# A helical minibinder against a Stenotrophomonas CopC domain protein

The target is a CopC domain-containing protein from Stenotrophomonas. The site covers several strands and the adjoining loops, with both nonpolar and polar side chains.

Target sequence: MSHSLFRPASLAVLMFGLAAAPWALAHPSLVRSSPAAGATVAPANQIELQFSERVLPRATRIELRMAHGRLQMAIPTASQQVSADGHTLRAGFEAPLSAGEYHLQWRAVGQDSHPITGDYRFTVK

Starting binder sequence: QSAFRAMLRQFQQFLRQNGFDDDDGDDKDGDDVRELREFLKRFLDQLLAAYRARLARLAAAAQ

Backbone model:
Amino acid sequence: MSHSLFRPASLAVLMFGLAAAPWALAHPSLVRSSPAAGATVAPANQIELQFSERVLPRATRIELRMAHGRLQMAIPTASQQVSADGHTLRAGFEAPLSAGEYHLQWRAVGQDSHPITGDYRFTVK
Amino acid sequence: QSAFRAMLRQFQQFLRQNGFDDDDGDDKDGDDVRELREFLKRFLDQLLAAYRARLARLAAAAQ
Repeated sequence: MSHSLFRPASLAVLMFGLAAAPWALAHPSLVRSSPAAGATVAPANQIELQFSERVLPRATRIELRMAHGRLQMAIPTASQQVSADGHTLRAGFEAPLSAGEYHLQWRAVGQDSHPITGDYRFTVK
Repeated sequence: QSAFRAMLRQFQQFLRQNGFDDDDGDDKDGDDVRELREFLKRFLDQLLAAYRARLARLAAAAQ
């Protein structure tokens, strides 16, 4: 669905396609998250990441680890789903996250198939 | 589920190999060891809570 219409032979059309590329050259970036990076929050059973652009659901995911110093232990998710509009990844857990420090690693892939990664930490009281 | 049970056994074996025993908790020397034990207990409690929630859902679906 993505590749056949964007051949390089369209260079002359780009002068007319001035309106064809208003949307951006930007890759997806993390705009905000819940819990926010560096925040201290009450226990919850869901994490949300909001991206600047639409992301591919099957290629966009997180990994969560409970941390203490250098020790990190993976916490399995019950689900990870991208919203219908493609901007929000929601990860659900079977039980509320217990008190502790957490390290979240994320990977997002935009519609141009370019992967971007990042990570952050938060605390549950 | 067998995968969850295997992970739990592996974690419990790790605790024993590193001198952590739920009955014998004998380290009195350092706050570091106490903090590590508390961390590992919180991690295990998180996994057990998730496992119990999954079992409750499966039992409800069977009715």

The binder has 63 residues and two helices. Initially, Phe11 on helix 1 and Phe39 and Phe43 on helix 2 gather around the target's Met73. Further along helix 2, Gln46 hydrogen-bonds to target Pro96 and Ser98, while Arg54 and Arg57 form salt bridges with target Glu94.

All structures and outcomes here come from computed predictions of the interface, not from measurements. Each mutant is built on and compared with the reference, meaning the best binder so far.

## The strand face around Met66 and Met73

After Glu35→Asp, Phe39→Leu, Leu40→Gln and Arg42→Glu, the predicted affinity for the target is far lower. In the reference, the binder's Phe39 lies across target Met66, Ala67, His68, Leu71 and Met73, and its Arg42 hydrogen-bonds to the backbone of target Ala99. The other two positions make only glancing contact. The mutant cannot be placed reliably on the target, so the loss cannot be traced to any one change.

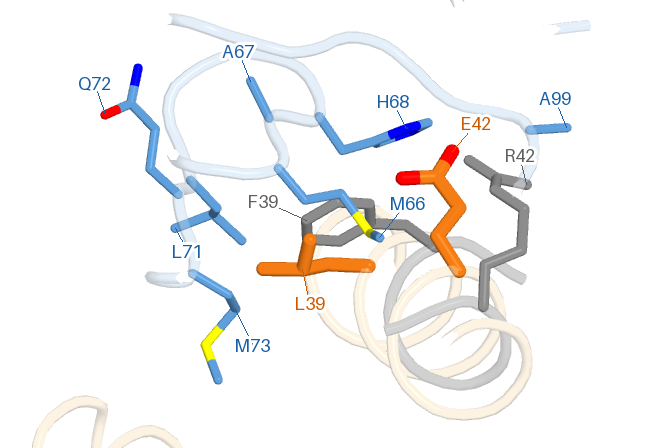
Phe39→Leu and Arg42→Glu near target Met66, His68, Met73 and Ala99, with old side chains in gray, new ones in orange and target residues in blue. Dashes in these pictures mark polar contacts in a single prediction; the text counts only contacts that most of the models share.

Carrying Leu36→Ala and Phe43→Tyr, the binder is predicted to bind better than the reference. Tyr43 keeps the ring's contacts with target Met73 and Ile75 and adds a hydrogen bond to the backbone of target Ala74. Ala36, like the leucine before it, only grazes the target. The new bond plausibly explains the gain, although neither change is tested alone. Meanwhile, binder Arg42 loses its bond to target Ala99, and binder Gln46 its contact with target Ile75. Both changes are carried forward.

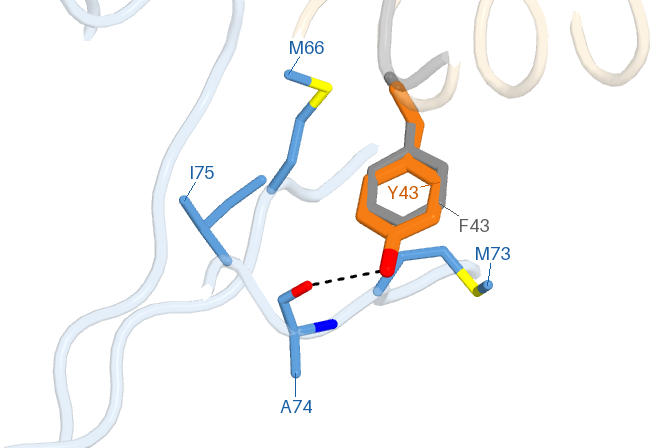
Phe43→Tyr among target Met66, Met73, Ala74 and Ile75.

Following Arg9→Ala, Gln10→Glu, Phe39→Leu and Arg42→Leu, the modelled complex is more stable. Gln10 had no lasting contact, whereas Glu10 rests on target Met73 and Ala74 and hydrogen-bonds to the latter's backbone. Leu39 reaches the same strand residues as the phenylalanine, Leu42 stays in light contact, and position 9 remains off the interface. Binder Ala3 gains contact with target Glu94, and binder Glu35 and Glu38 with target His68, while the binder's Leu47 and Ala50 lose packing. Phe39→Leu also appears in the first mutant, so its context evidently matters. All four changes enter the reference.

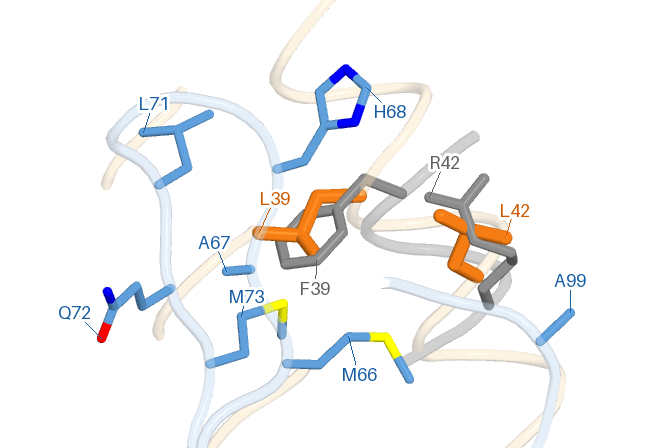
Phe39→Leu and Arg42→Leu beside target Met66, His68, Leu71, Met73 and Ala99.

Glu38→Asp with Leu42→Val is expected to make a much looser binder than the reference. Asp38 still meets target His68, and Val42 settles against target Met66, which the leucine only brushed. Both side chains are shorter, but the contacts do not explain so large a drop.

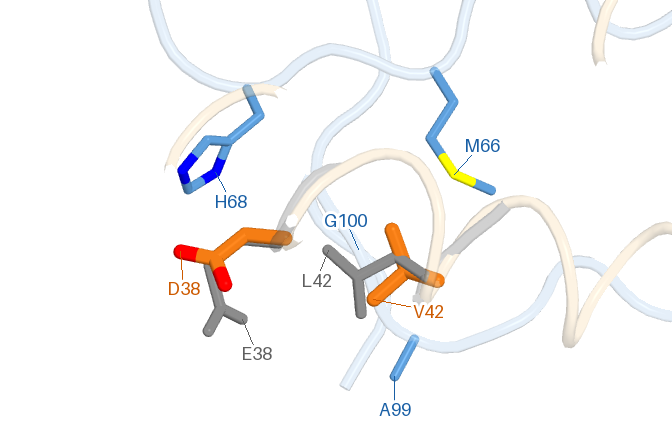
Leu42→Val and Glu38→Asp with target Met66, His68, Ala99 and Gly100.

After Glu10→Asp and Leu42→Asp, the computed affinity is far lower, and no dependable bound structure emerges. The shorter Asp10 may fail to reach target Met73 and Ala74. Asp42 would put a charge where leucine skims target Met66, Ser98 and Ala99, which may be costly beside a methionine. Either could be responsible.

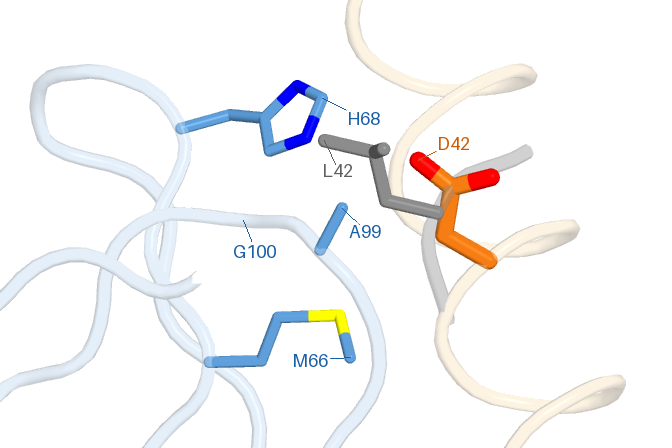
Leu42→Asp near target Met66, His68, Ala99 and Gly100.

## The loops at Pro76 and Ser98

Carrying Met7→Ile and Ala53→His, the binder is predicted to bind far worse than the reference. Met7 normally lies against target Pro76, and binder Ala53 against target Ala95. The mutant's placement is uncertain, but a branched isoleucine or a bulky histidine could disturb the way the helices meet these loops.

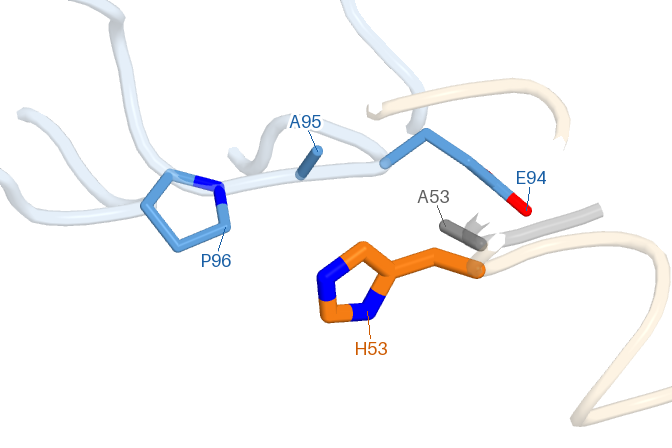
Ala53→His beside target Glu94, Ala95 and Pro96.

Following Gln17→Glu, Asp45→Val, Tyr51→Gln and Ala62→Ser, the modelled complex is about equally stable. Binder positions 17, 51 and 62 have no persistent target contact before or after, and position 45 only grazes target Ser98 with either side chain. Binder Glu35 gains a hydrogen bond to target His68 without evident benefit. The reference stays as it is.

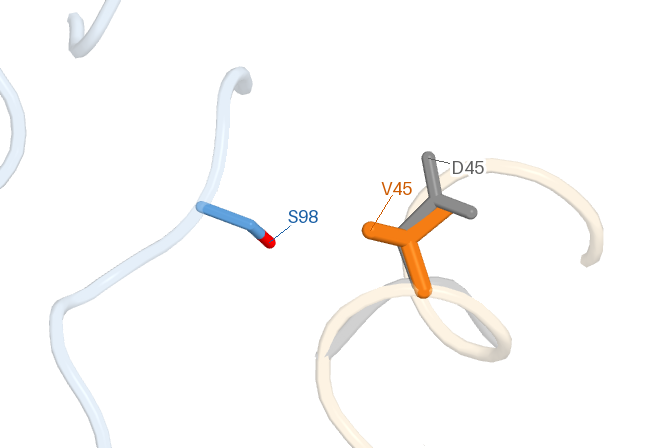
Asp45→Val next to target Ser98.

Met7→Glu with Asp45→Tyr is predicted to give a much looser binder, with no well-defined position on the target. Glutamate puts a charge in place of the nonpolar chain that covered target Pro76. Since binder position 45 accepts valine, position 7 is the likelier cause, though a large tyrosine beside target Ser98 could also interfere.

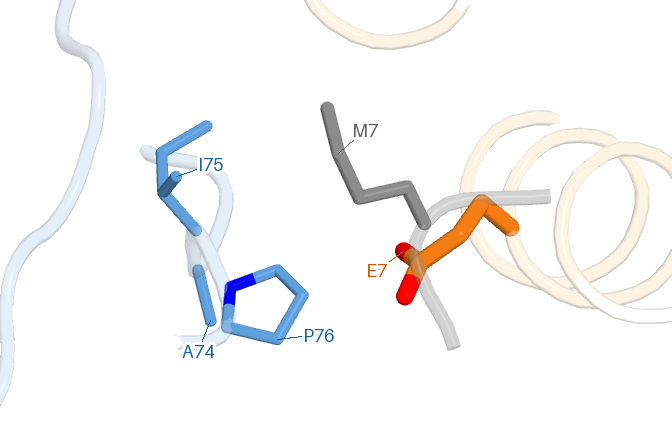
Met7→Glu near target Ala74, Ile75 and Pro76.

## From His68 to Glu94

After Glu35→Gln and Arg57→Gln, the predicted affinity is about the same. Gln35 leans on target His68 as the glutamate did, while Gln57 gives up the salt bridge to target Glu94. That bridge appears dispensable, perhaps because water competes well for charged groups at the rim of an interface. Neither change is kept.

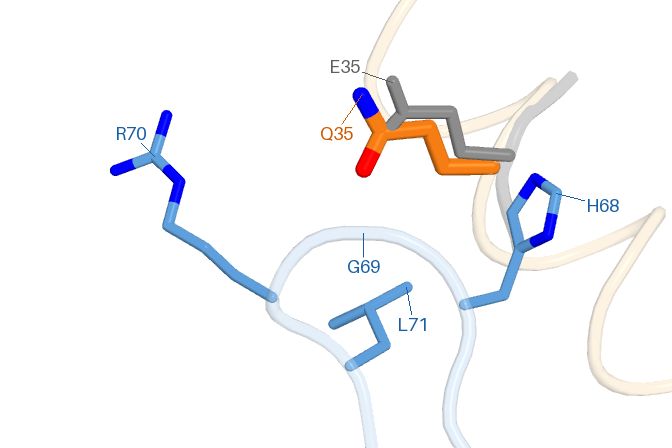
Glu35→Gln with target His68, Gly69, Arg70 and Leu71.

Carrying Leu39→Val and Asp45→Ser, the binder is expected to bind far worse than the reference, and its docking becomes unreliable. Leu39 spans target Met66 to His68 and Leu71 to Met73, whereas binder Asp45 hardly meets target Ser98. The probable explanation is that valine, shorter and branched near the backbone, cannot cover the same stretch of strand.

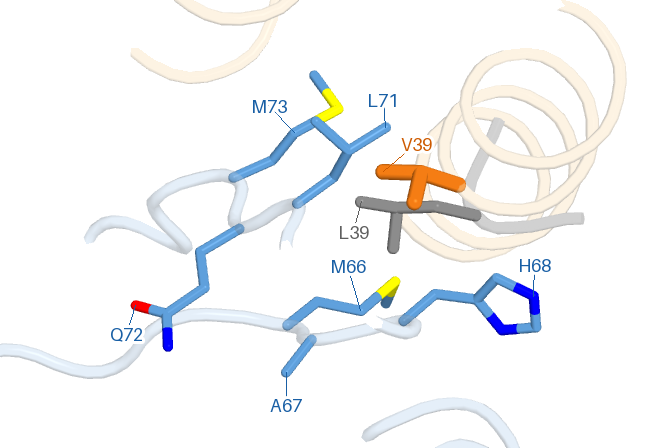
Leu39→Val against target Met66, Ala67, His68, Leu71, Gln72 and Met73.

Following Glu38→Ile and Ala50→Val, the computed complex is more stable. Ile38 keeps the contact with target His68, to which binder Glu35 now forms a hydrogen bond. Val50 sits against target Glu94, which alanine scarcely reached, so its extra methyl groups may fill a small gap. This mutant becomes the reference.

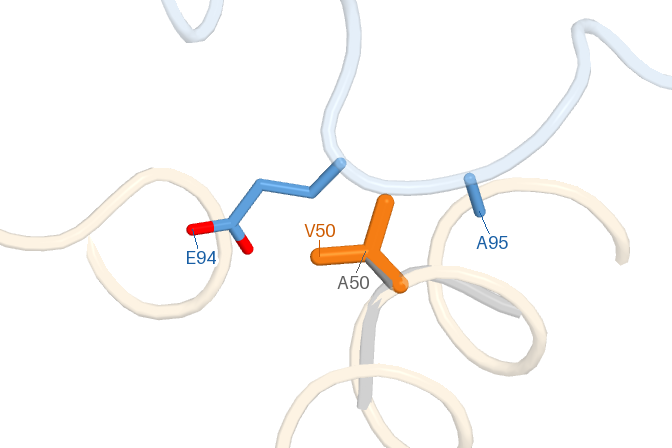
Ala50→Val beside target Glu94 and Ala95.

Gln17→Glu, Asp27→Gly, Lys28→Arg and Ile38→Glu are predicted to leave the binder neither appreciably tighter nor looser. Binder position 17 and loop positions 27 and 28 stay clear of the target, and the restored Glu38 contacts target His68 as isoleucine does. This hints that Val50 contributes more than Ile38 to the preceding gain. The reference is unchanged.

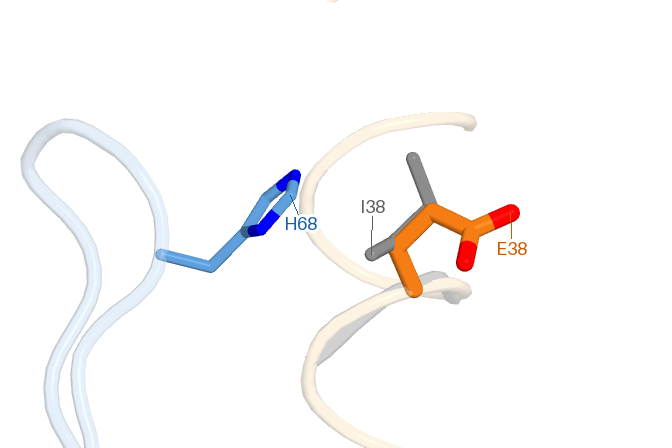
Ile38→Glu next to target His68.

After Glu35→Thr, Leu39→Tyr, Leu40→Tyr and Val50→Phe, the predicted affinity is far lower. All four original residues touch the target: Glu35 at His68, Leu39 across the strands, Leu40 at Met73 and Val50 at Glu94. Three new aromatic rings may overcrowd this face, but there is no trustworthy complex in which to check. Binder position 39 held phenylalanine earlier, so a ring there is not ruled out.

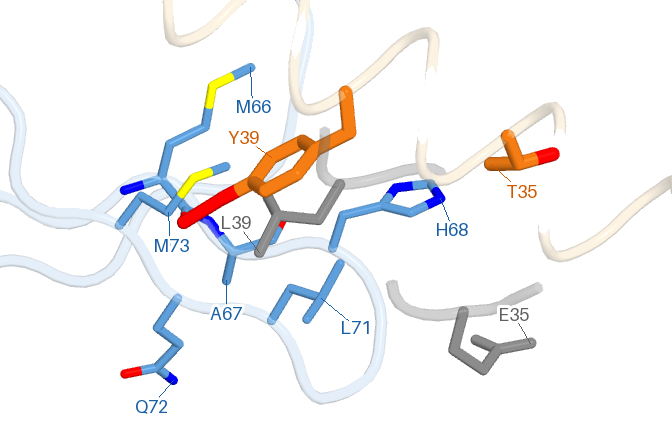
Leu39→Tyr and Glu35→Thr near target Met66, His68, Leu71 and Met73.

Carrying Ile38→Glu and Leu58→Gln, the binder is predicted to bind much like the reference. Glu38 again maintains contact with target His68, and binder position 58 is off the interface either way. A salt bridge appears between binder Asp32 and target Arg70 with no net gain. Position 38 seems to accept either side chain, and the reference keeps isoleucine.

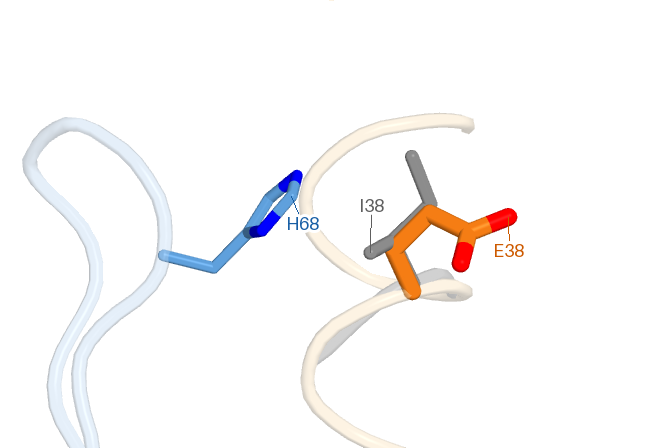
Ile38→Glu alongside target His68.

## Where helices 1 and 2 meet the target

Following Met7→Phe and Leu40→Met, the modelled complex is much less stable. Phe7 no longer holds target Pro76, nor Met40 target Met73. Binder Glu10 loses its packing on target Met73 and its bond to target Ala74, and binder Ala3 leaves target Glu94. A salt bridge from binder Arg54 to that glutamate does not compensate. The pattern suggests that helix 1 is partly unseated.

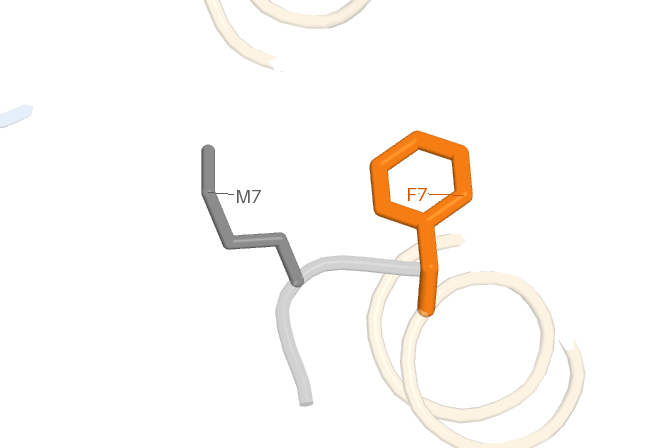
Met7→Phe, with the old binder laid onto the new pose and no target residue close enough to draw.

Phe14→Ile with Leu42→Trp is expected to make the binder much looser. Ile14 retains target Met73 but loses target Leu71. Trp42 spreads over target Met66, His68 and Ala99 to Glu101, much more than leucine covered, and binder Asp32, Gln46 and Arg54 also gain contacts. However, binder Tyr43 loses its hydrogen bond to target Ala74, and binder Ala3 and Leu40 lose their packing. The added contacts may come at the expense of the central fit.

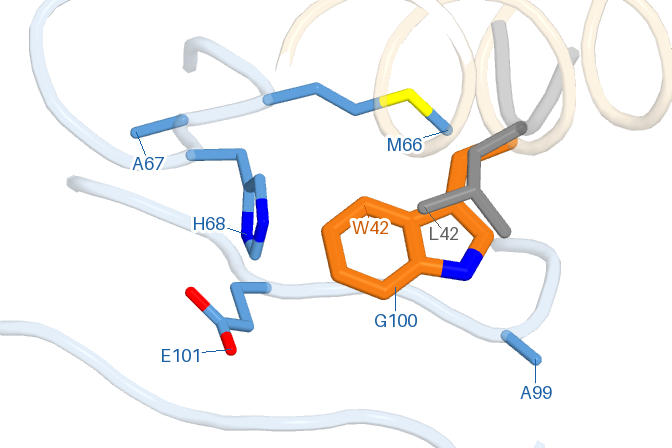
Leu42→Trp among target Met66, His68, Ala99, Gly100 and Glu101.

After Phe11→Ala and Ala36→Pro, the computed affinity is about the same. Ala11 only brushes target Met73, and binder Leu40 also loses its hold there, while Pro36 makes fuller contact with target Leu71. That gain may offset the losses, or the remaining side chains may cover the methionine well enough. Neither change is carried forward.

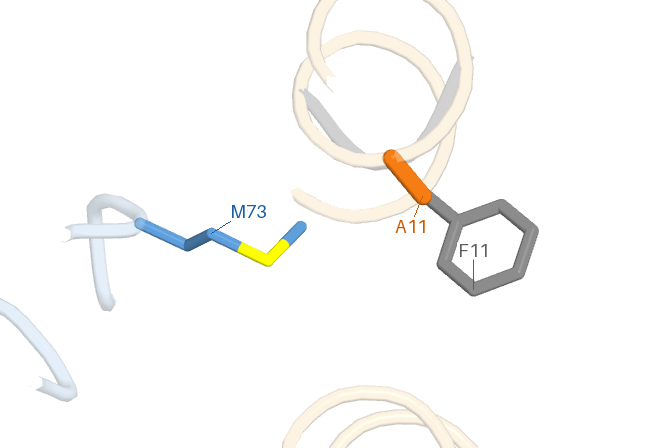
Phe11→Ala beside target Met73.

Carrying Ala3→Tyr, Ile38→Thr, Val50→Tyr and Ala53→Val, the binder is predicted to bind worse than the reference. Tyr3 keeps target Glu94, extends over target Pro76 to Ala78 and hydrogen-bonds to the proline's backbone, and binder Ala6 also meets that proline. Thr38 and Tyr50 retain target His68 and Glu94 respectively, and Val53 rests on target Ala95. These contacts do not account for the decline, and the changes are dropped.

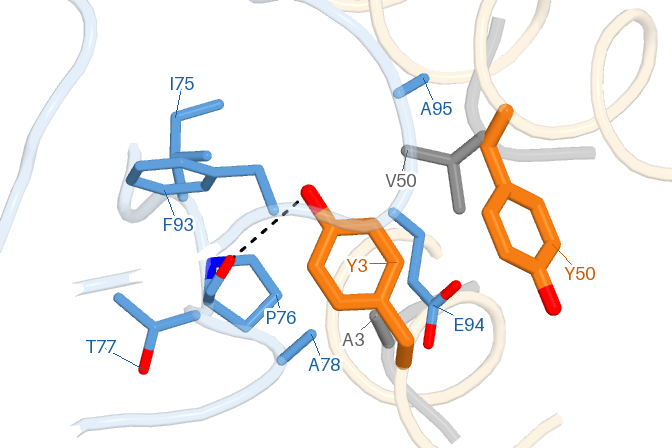
Ala3→Tyr and Val50→Tyr near target Pro76, Thr77, Ala78, Glu94 and Ala95.

## The interface as a whole

The best design is the reference established by Glu38→Ile and Ala50→Val, which also carries Arg9→Ala, Gln10→Glu, Leu36→Ala, Phe39→Leu, Arg42→Leu and Phe43→Tyr. It is predicted to bind far better than the starting binder, and its interface is modelled with confidence.

Final binder sequence: QSAFRAMLAEFQQFLRQNGFDDDDGDDKDGDDVREARILLKLYLDQLLAVYRARLARLAAAAQ

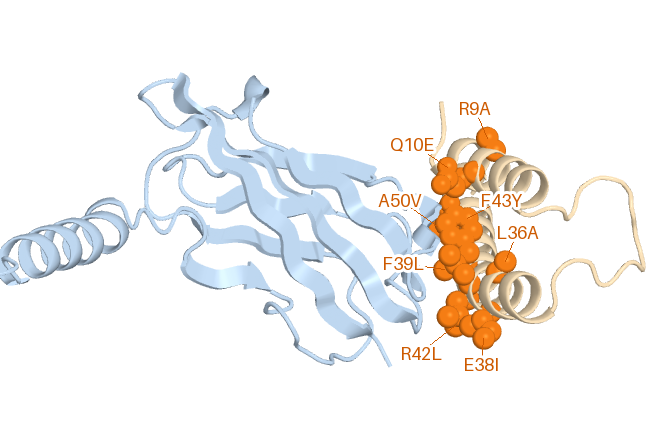
The whole final complex, with the target in pale blue, the binder in pale orange and side chains that differ from the start as orange spheres.

The predictions favor a nonpolar core over the target's Met66, Leu71 and Met73, built from binder Leu39 and Tyr43 with support from Phe14 and Leu40. Around it they favor side chains that hydrogen-bond to the target's backbone: binder Tyr43 and Glu10 to Ala74, and binder Gln46 to Pro96 and Ser98. Moderately sized nonpolar residues suit the flanks, with methionine at binder position 7 against target Pro76, leucine at 42, and valine at 50 against target Glu94. Binder positions 35 and 38, beside target His68, allow some variety, and the ring of Phe11 and the salt bridge from Arg57 appear optional.

Because every mutant combines changes, what to avoid is an inference. The predictions disfavor replacing the binder's Met7, shortening position 39 to valine, putting an acid, valine or tryptophan at 42, and adding several bulky rings to the contact face at once, even when they touch more of the target.